# Nanobody mutations at a carboxymuconolactone decarboxylase interface

The target is carboxymuconolactone decarboxylase from Actinomycetes.

Target sequence: MATGTTPVLDAAAEINAVSLSRTDLDPRTLMIARISALVAVDAPVGSYLMHIGPAAEVGLTVDDVEDVLVAVAPIVGTPRLLASARKIAEAFDLAIQIGAEDDIQ

Starting nanobody, numbered sequentially along the chain: EVQLVESGGGLVQAGGSLRLSCAASGSRILMLLRRWYRQAPGKQRELVASITFSGNTNYVDSVKGRFTISRDNAENTLYLQMNSLKPEDTAVYYCWDNSGIFGGRDYWGQGTQVTVSS

Here is the predicted structure of the unmutated complex.
């Protein structure tokens, strides 16, 4: 185990960098596509939490995320959709909790 | 666009109880942080209670032990149970939707009047 070095995370960052360099999608459209994929793969709460900041930076709102869920519902089905909505809500809860703890200090 | 509608307000004697409801119009899949606010005549709107999706609650000190916020995620409805009401609880009560915290706009209900007579 290396201090400050994570081969899997480093490889993921490199893949992300190549992906960003090879796409002509505008940043908003790119984020919509990635959120849709997270829903489709039943991503964990942590993945959604990591996307809250980047989604906000490209101008996505809660209303936009709601619309993405509606848009992908025919593909992913109701059980996956509801599970994803719960995980997204839990990610927002965690973001609020982290922000409140920062405010205390 | 989401519309929030409060109900359950009215005139009640001190010591009495009221239960406020807030229904959201339209389909809403994401169930985020919800709050009740109140505004007494001539005063600024103040937070009364909040509840997260997971059910974690917070209250302003003046209502702790007397008010209970709850939510029904299946019905997309927010509640405020108000017990042991006092004249200083007299205000217009508003429900609020979380969208503004996460880069969206705030959604406010139109309010429901609560009047507590001594």
């Amino acid at each position: 185990m290396a201090t400050g070095t994570t081969p899997v995370l480093d490889a993921a960052a490199e893949i992300n960098a190549v992906s960003l360099s090879r796409t002509d999608l505008d940043p908003r459209t790119l984020m919509i596509a990635r959120i849709s994929a997270l829903v489709a793969v039943d991503a964990p709460v942590g993945s959604y939490l990591m996307h809250i900041g980047p989604a906000a930076e490209v101008g996505l709102t809660v209303d936009d995320v709601e619309d993405v869920l509606v848009a992908v519902a025919p593909i992913v089905g109701t059980p996956r959709l509801l599970a994803s909505a719960r995980k997204i809500a839990e990610a927002f809860d965690l973001a609020i909790q982290i922000g409140a703890e920062d405010d205390i200090q | 666009e989401v519309q929030l509608v409060e109900s359950g307000g009215g005139l009640v004697q001190a010591g009495g109880s009221l239960r406020l409801s807030c229904a959201a119009s339209g389909s809403r899949i994401l169930m985020l942080l919800r709050r009740w606010y109140r505004q007494a005549p001539g005063k600024q709107r103040e937070l009364v209670a909040s509840i997260t999706f997971s059910g974690n609650t917070n209250y302003v000190d003046s209502v702790k032990g007397r008010f209970t916020i709850s939510r029904d995620n299946a019905e997309n409805t927010l509640y405020l149970q108000m017990n042991s009401l006092k004249p200083e609880d007299t205000a217009v009560y508003y429900c609020w939707d979380n969208s503004g915290i996460f880069g969206g706009r705030d959604y406010w209900g139109q309010g429901t009047q609560v009047t507590v007579s001594s």

All structures and effects described here are computed predictions, not measurements.

## CDR2 and its neighboring loops

Problem: The starting nanobody is the parent sequence. Its S54, in CDR2, hydrogen bonds to target D93 through both backbone and side chain, while S99, in CDR3, grazes target V62 and D63. What follows from S to T at position 54 with S to R at position 99?

Solution: Predicted binding is reduced. The variant has no reliable pose, so its contacts cannot implicate either mutation.

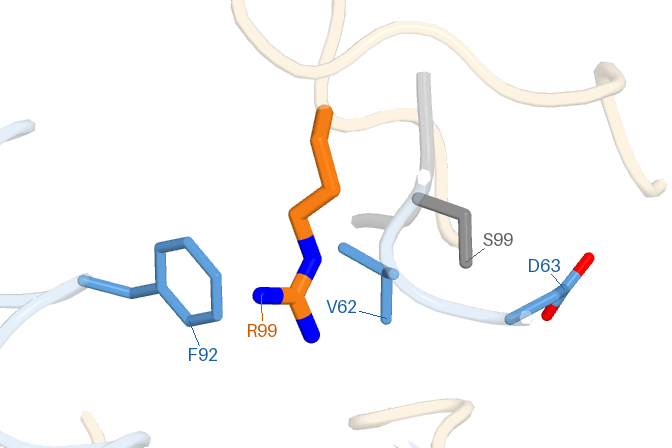
S to R at position 99, overlaid on the parent pose near target V62, D63 and F92, with the old side chain gray, the new one orange and target residues blue. These views use one predicted model apiece and draw its polar contacts as dashes; the text goes by what most predictions agree on, which may be fewer bonds.

Problem: Binder L30, in CDR1, packs against target V65, E66, L69, A85 and I88. Binder F53, in CDR2, lies against target R86, A89 and E90. How does L to R at position 30 fare with F to Y at position 53?

Solution: Predicted affinity is far lower, and placement is uncertain. Putting a charge in the largely nonpolar site around L30 is a plausible cause, though the mutations are not separated.

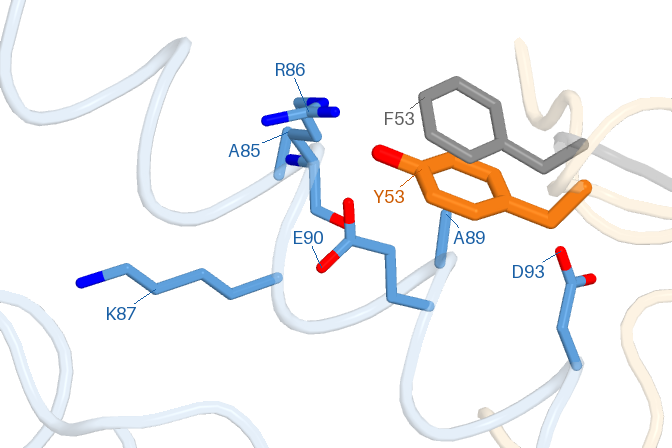
F to Y at position 53, overlaid on the parent pose near target R86, A89, E90 and D93.

Problem: Binder T52 rests on target D93, and Y107, in CDR3, brushes target D63. What is the effect of T to N at position 52 with Y to F at position 107?

Solution: The calculation disfavors the pair and gives no dependable pose. Losing threonine's branched shape or tyrosine's hydroxyl could each matter.

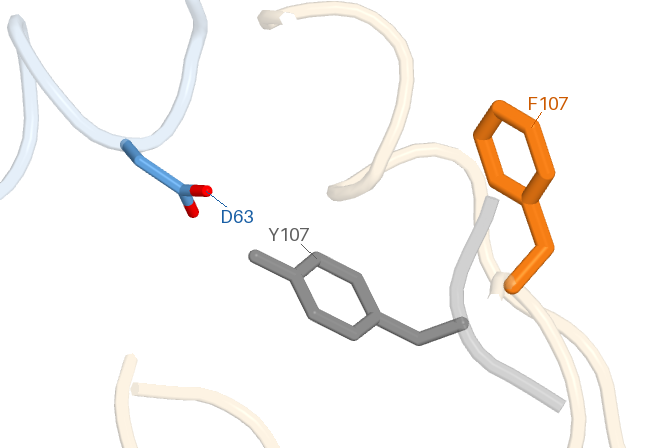
Y to F at position 107, overlaid on the parent pose beside target D63.

Problem: What does S to T at position 54 do alone, where serine hydrogen bonds to target D93?

Solution: Predicted binding is weaker, with no trustworthy pose. Threonine keeps the hydroxyl, so its extra methyl group may be awkward in this particular parent.

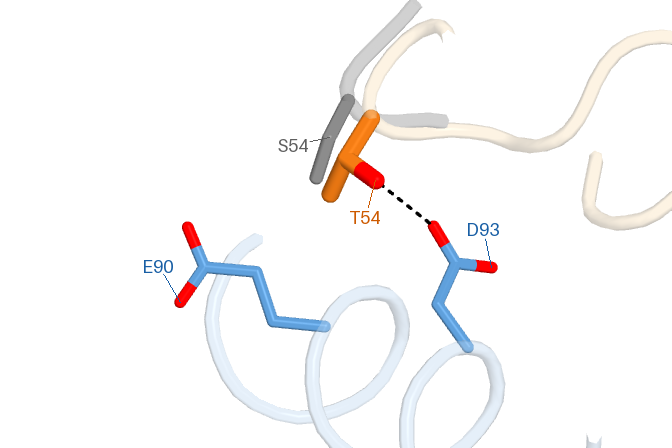
S to T at position 54, with target E90 and D93.

Problem: Binder L30 sits among nonpolar target residues, S54 bonds to target D93, and G103 skims target T61. What happens with L to R at position 30, S to H at position 54 and G to M at position 103?

Solution: Predicted affinity decreases sharply, and the pose is unresolved. Arginine at position 30 is again a suspect, but histidine could also disrupt the bonding to target D93.

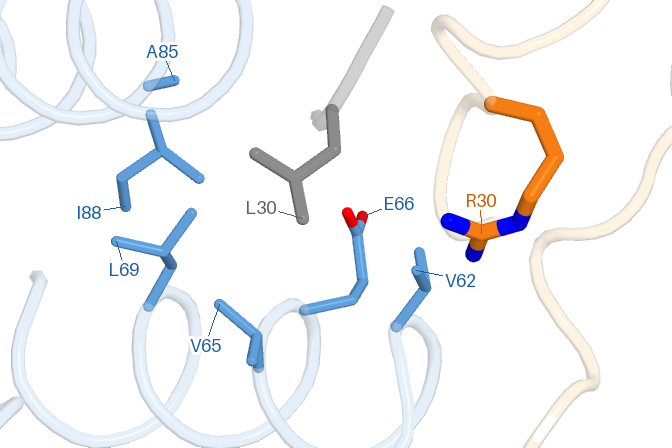
L to R at position 30, overlaid on the parent pose near target V65, E66, L69, A85 and I88.

Problem: Binder T52 packs against target D93. How does T to M at position 52 compare?

Solution: Predicted binding is much weaker. No firm pose emerges, but a long, nonpolar side chain may fit poorly beside the aspartate.

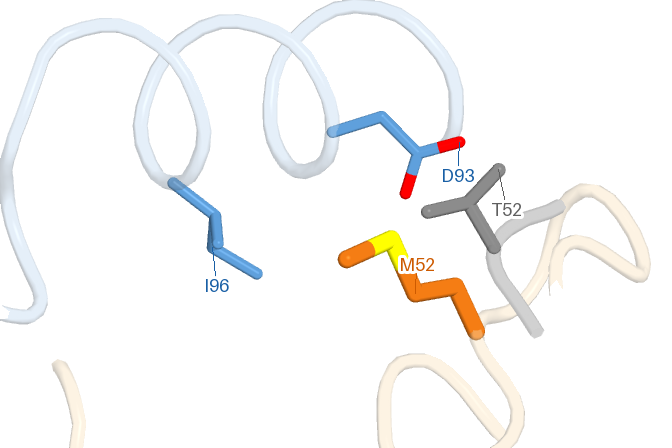
T to M at position 52, with target D93 and I96.

Problem: The ring of binder F53 covers target R86, A89 and E90. What does F to L at position 53 do?

Solution: This mutation is strongly disfavored by the calculation, and the variant cannot be placed reliably. Leucine is also hydrophobic, which suggests that the broad, flat ring matters against this helix.

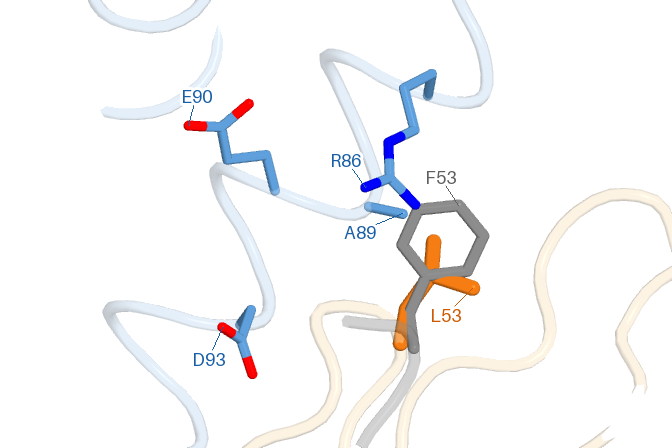
F to L at position 53, with target R86, A89, E90 and D93.

Problem: Binder R28, in CDR1, forms a salt bridge with target D63. What if R to I at position 28 accompanies F to L at position 53, on the helix bearing target A89?

Solution: Predicted binding is greatly reduced, again without a credible pose. Leucine at position 53 causes a large drop alone, so the cost of removing the charge is unknown.

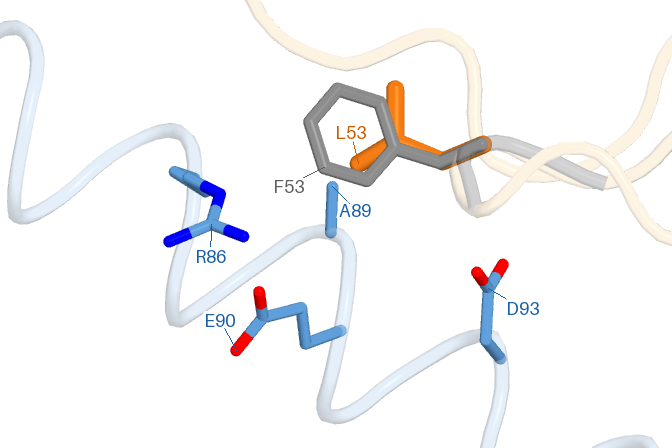
F to L at position 53, overlaid on the parent pose near target R86, A89, E90 and D93.

## CDR3 and the surface around target V62

Problem: Binder F53 packs on target R86, A89 and E90, S99 grazes target V62 and D63, and I101 has no consistent partner. What comes of F to Y at position 53, S to G at position 99 and I to L at position 101?

Solution: Predicted binding is improved, and this variant becomes the parent sequence. Binder Y53 keeps the ring contacts, G99 forms a backbone hydrogen bond with the backbone of target V62, and L101 packs on target A55 and L60. Binder R28 adds a salt bridge to target E66. CDR3 may be seating more closely, although no single mutation can take the credit.

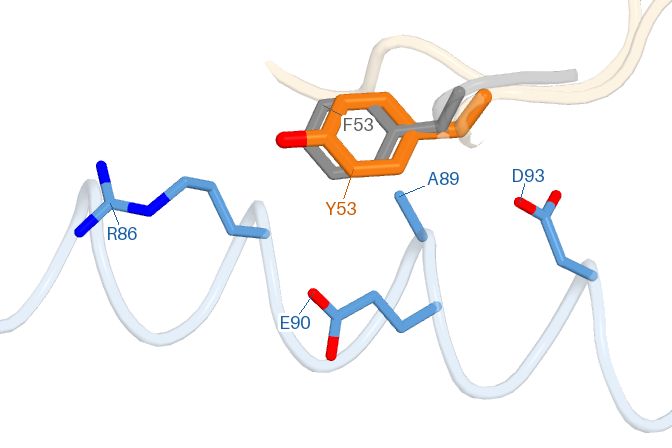
F to Y at position 53, with target R86, A89, E90 and D93.

Problem: Binder N98 only just reaches target V62 and F92. What is the effect of N to Q at position 98?

Solution: Predicted affinity increases, and Q98 is carried forward. It packs on target V62, probably helped by its extra methylene group. Binder F102 gains contact with target G53, while Y107 loses its packing on target D63.

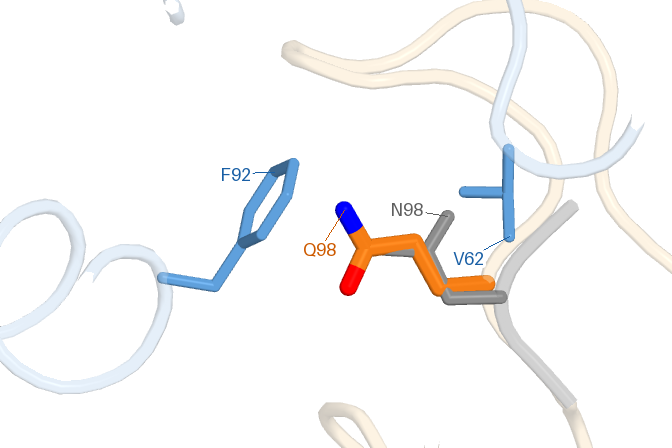
N to Q at position 98, with target V62 and F92.

Problem: Binder Y53 packs on target A89 and E90, F102 lies against target I52, G53, A56 and A95, and G104 has no steady contact. How do Y to S at position 53, F to L at position 102 and G to D at position 104 fare together?

Solution: Predicted affinity is lower. Binder S53 gains a hydrogen bond to target D93 but leaves E90, L102 touches only target I52 and A56, and D104 finds no partner. Binder I29 picks up target L69, but the R28 bridge to target E66, the S54 side-chain bond to D93 and the L30 contact with V62 disappear. Losing the ring at position 53 is a likely contributor.

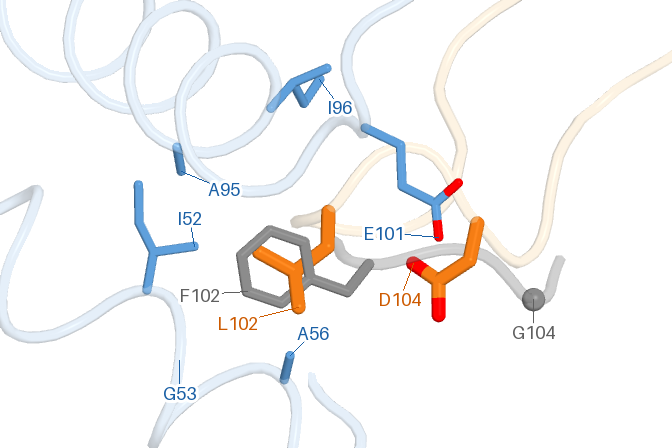
F to L at position 102 and G to D at position 104, with target I52, G53, A56 and A95.

Problem: Binder R28 pairs with target D63 and E66, F102 covers the patch around target I52, and D106 makes no lasting contact. What follows from R to N at position 28, F to H at position 102 and D to S at position 106?

Solution: Predicted binding is far weaker, and the pose is uncertain. Asparagine cannot form the salt bridges, and histidine brings polarity to a nonpolar patch, so either could be responsible.

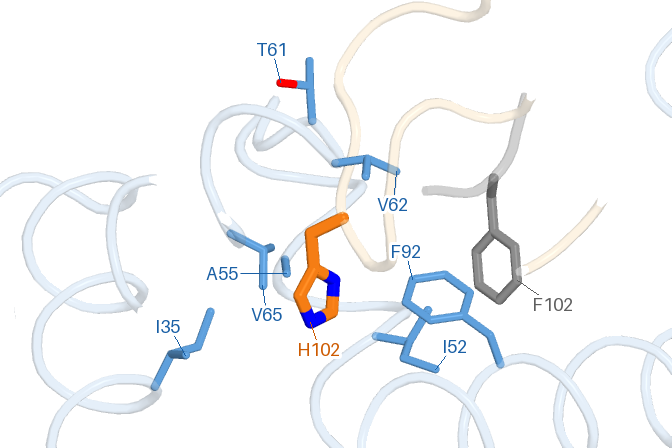
F to H at position 102, overlaid on the parent pose near target I52, A55, V62 and F92.

Problem: Binder R28 bridges to target D63 and E66, G99 bonds to the backbone of target V62, and G104 has no regular partner. What about R to L at position 28, G to Y at position 99 and G to L at position 104?

Solution: The calculation strongly disfavors this variant and leaves its placement unsettled. The lost charge may matter, and replacing both glycines could reshape CDR3.

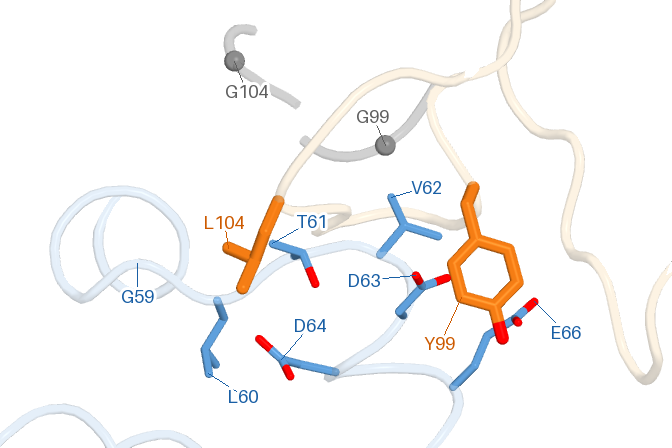
G to Y at position 99 and G to L at position 104, overlaid on the parent pose near target T61, V62 and D63.

## CDR1 and the contacts on either side

Problem: Binder L30 nestles among target V62, V65, E66, L69, A85 and I88. Binder T52 brushes target D93, and G103 has no stable contact. What results from L to Y at position 30, T to Y at position 52 and G to Q at position 103?

Solution: Predicted affinity falls steeply, with no reliable pose. Tyrosine may be too bulky at position 30, position 52 or both.

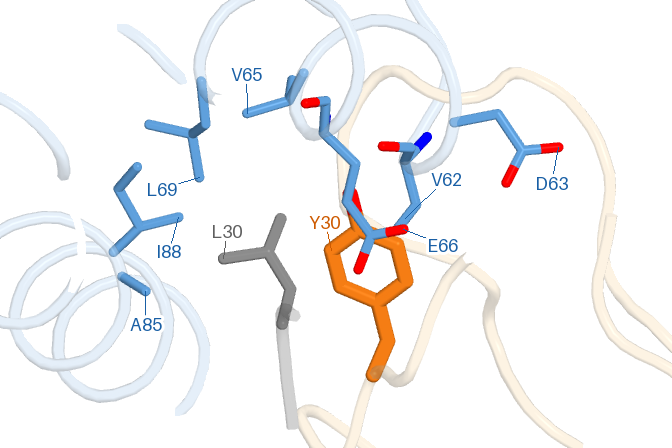
L to Y at position 30, overlaid on the parent pose near target V65, E66, L69, A85 and I88.

Problem: Binder Y53 rests on target A89 and E90, and G99 bonds to target V62. What happens with Y to S at position 53 and G to R at position 99?

Solution: Predicted binding is greatly reduced. Binder S53 adds hydrogen bonds to target D93 and the A89 backbone but loses E90. Binder R99 keeps the backbone bond and packs on target T61, while L30 loses target V62. The new hydrogen bonds apparently cannot replace the ring, though arginine may contribute to the drop.

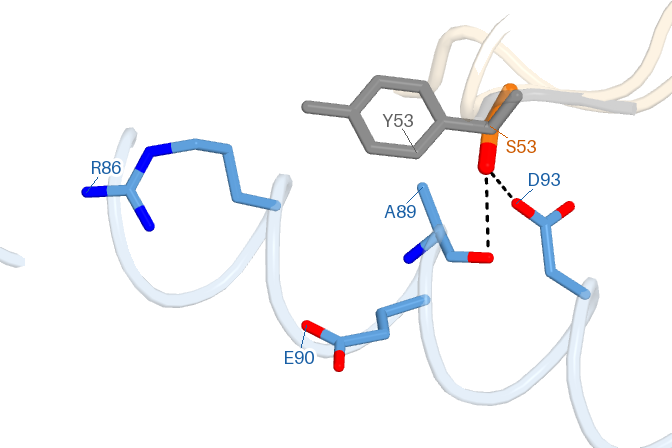
Y to S at position 53, with target R86, A89, E90 and D93.

Problem: Binder M31 skims target A89, and F102 packs on target I52, G53, A56 and A95. How does M to N at position 31 fare with F to L at position 102?

Solution: Predicted binding is stronger, making this the parent sequence. Binder N31 still only skims target A89, L102 keeps target I52 and A56, and L101 gains target V65. The smaller residue at position 102 may let its neighbor settle in, but neither mutation is tested alone.

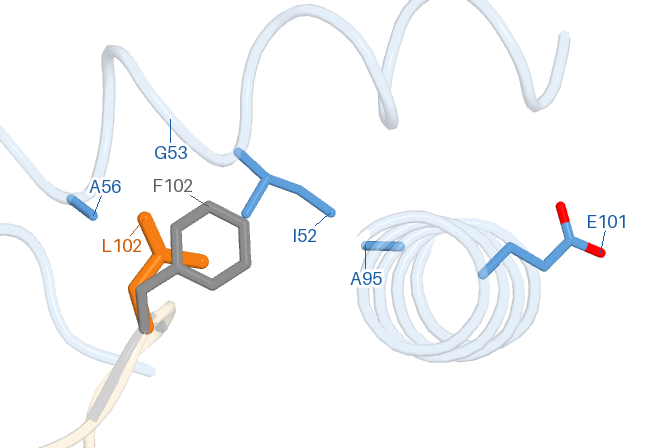
F to L at position 102, with target I52, G53, A56 and A95.

Problem: Binder L30 occupies the site beside target E66, T52 grazes target D93 and I96, and Y53 packs on target A89 and E90. What is the effect of L to E at position 30, T to N at position 52 and Y to F at position 53?

Solution: Predicted affinity is much lower, and no dependable pose appears. Glutamate is the likeliest cause, as it would put a negative charge among nonpolar residues and close to target E66.

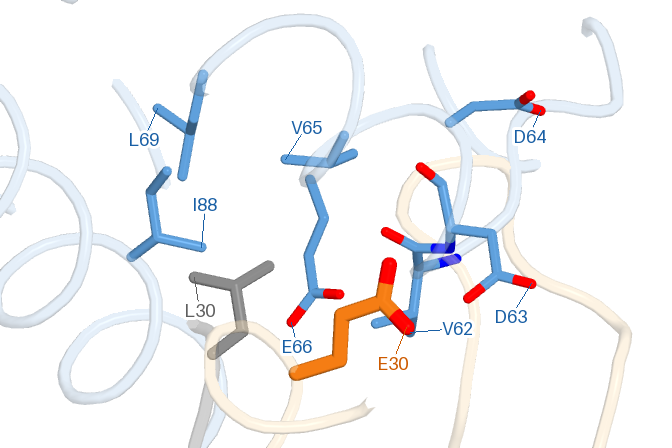
L to E at position 30, overlaid on the parent pose near target V65, E66, L69 and I88.

Problem: Binder S54 bonds to target D93, and G99 to target V62. What do S to T at position 54 and G to R at position 99 do in this parent?

Solution: Predicted binding is essentially unchanged, so the parent stays. These hydrogen bonds survive, binder R99 packs on target T61, and L101 loses target V65. The same residue pair is disfavored in the starting nanobody, so its tolerance seems to depend on the surrounding sequence.

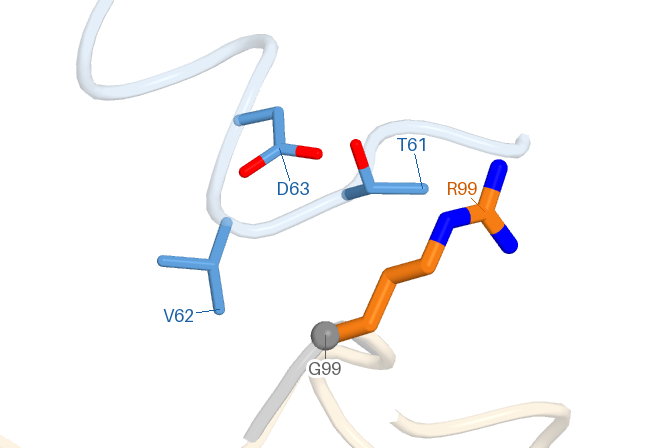
G to R at position 99, with target T61, V62 and D63.

Problem: Binder N31 makes only glancing contact with target A89. What does N to W at position 31 do?

Solution: Predicted affinity decreases sharply. Binder W31 hardly reaches target A89 either, and R28 loses its salt bridge to target E66. The large ring may disturb CDR1, but the contacts do not fully explain a drop this large.

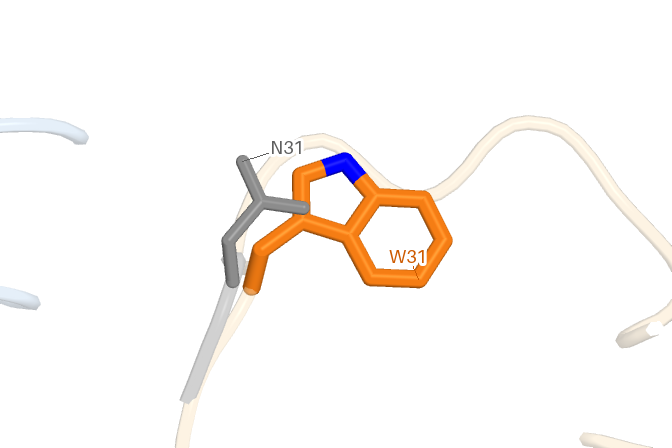
N to W at position 31, with no target residue near enough to be drawn.

## The interface as a whole

The best design carries M to N at position 31, F to Y at position 53, N to Q at position 98, S to G at position 99, I to L at position 101 and F to L at position 102. Its predicted binding is far stronger than that of the starting nanobody, and its modelled interface is moderately confident.

Final sequence: EVQLVESGGGLVQAGGSLRLSCAASGSRILNLLRRWYRQAPGKQRELVASITYSGNTNYVDSVKGRFTISRDNAENTLYLQMNSLKPEDTAVYYCWDQGGLLGGRDYWGQGTQVTVSS

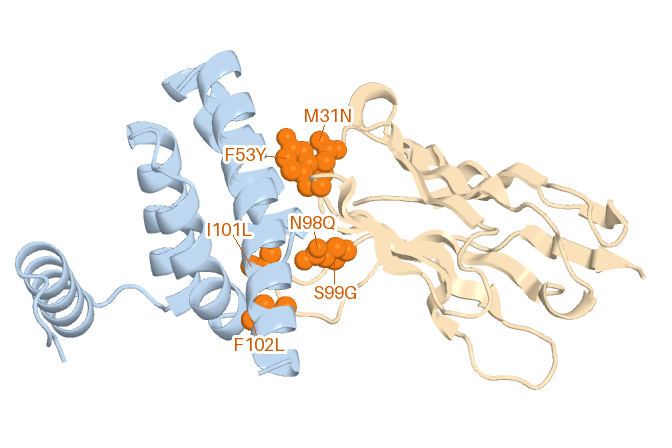
The final complex, with the target pale blue, the binder pale orange and side chains that differ from the start as orange spheres.

In CDR1, the predictions favor leucine at position 30, against target V65, L69, A85 and I88, and arginine at position 28, paired with target D63 and E66. Every variant replacing either is strongly disfavored, though each has other mutations too. Binder L32 and L33 extend the nonpolar contact to target F92 and I96, but are untested.

In CDR2, the predictions favor an aromatic ring at position 53, over target A89 and E90. Beside target D93, they favor threonine at position 52 and a small hydroxyl side chain at position 54, where serine is the safer choice.

In CDR3, the favored combination has glutamine at position 98 and a backbone hydrogen bond from position 99, both engaging target V62. Leucines at positions 101 and 102 cover the nonpolar surface around target I52, A55, A56 and L60.

The predictions argue against charge or extra bulk at position 30, tryptophan at position 31, large side chains at position 52, and loss of either the positive charge at position 28 or the ring at position 53.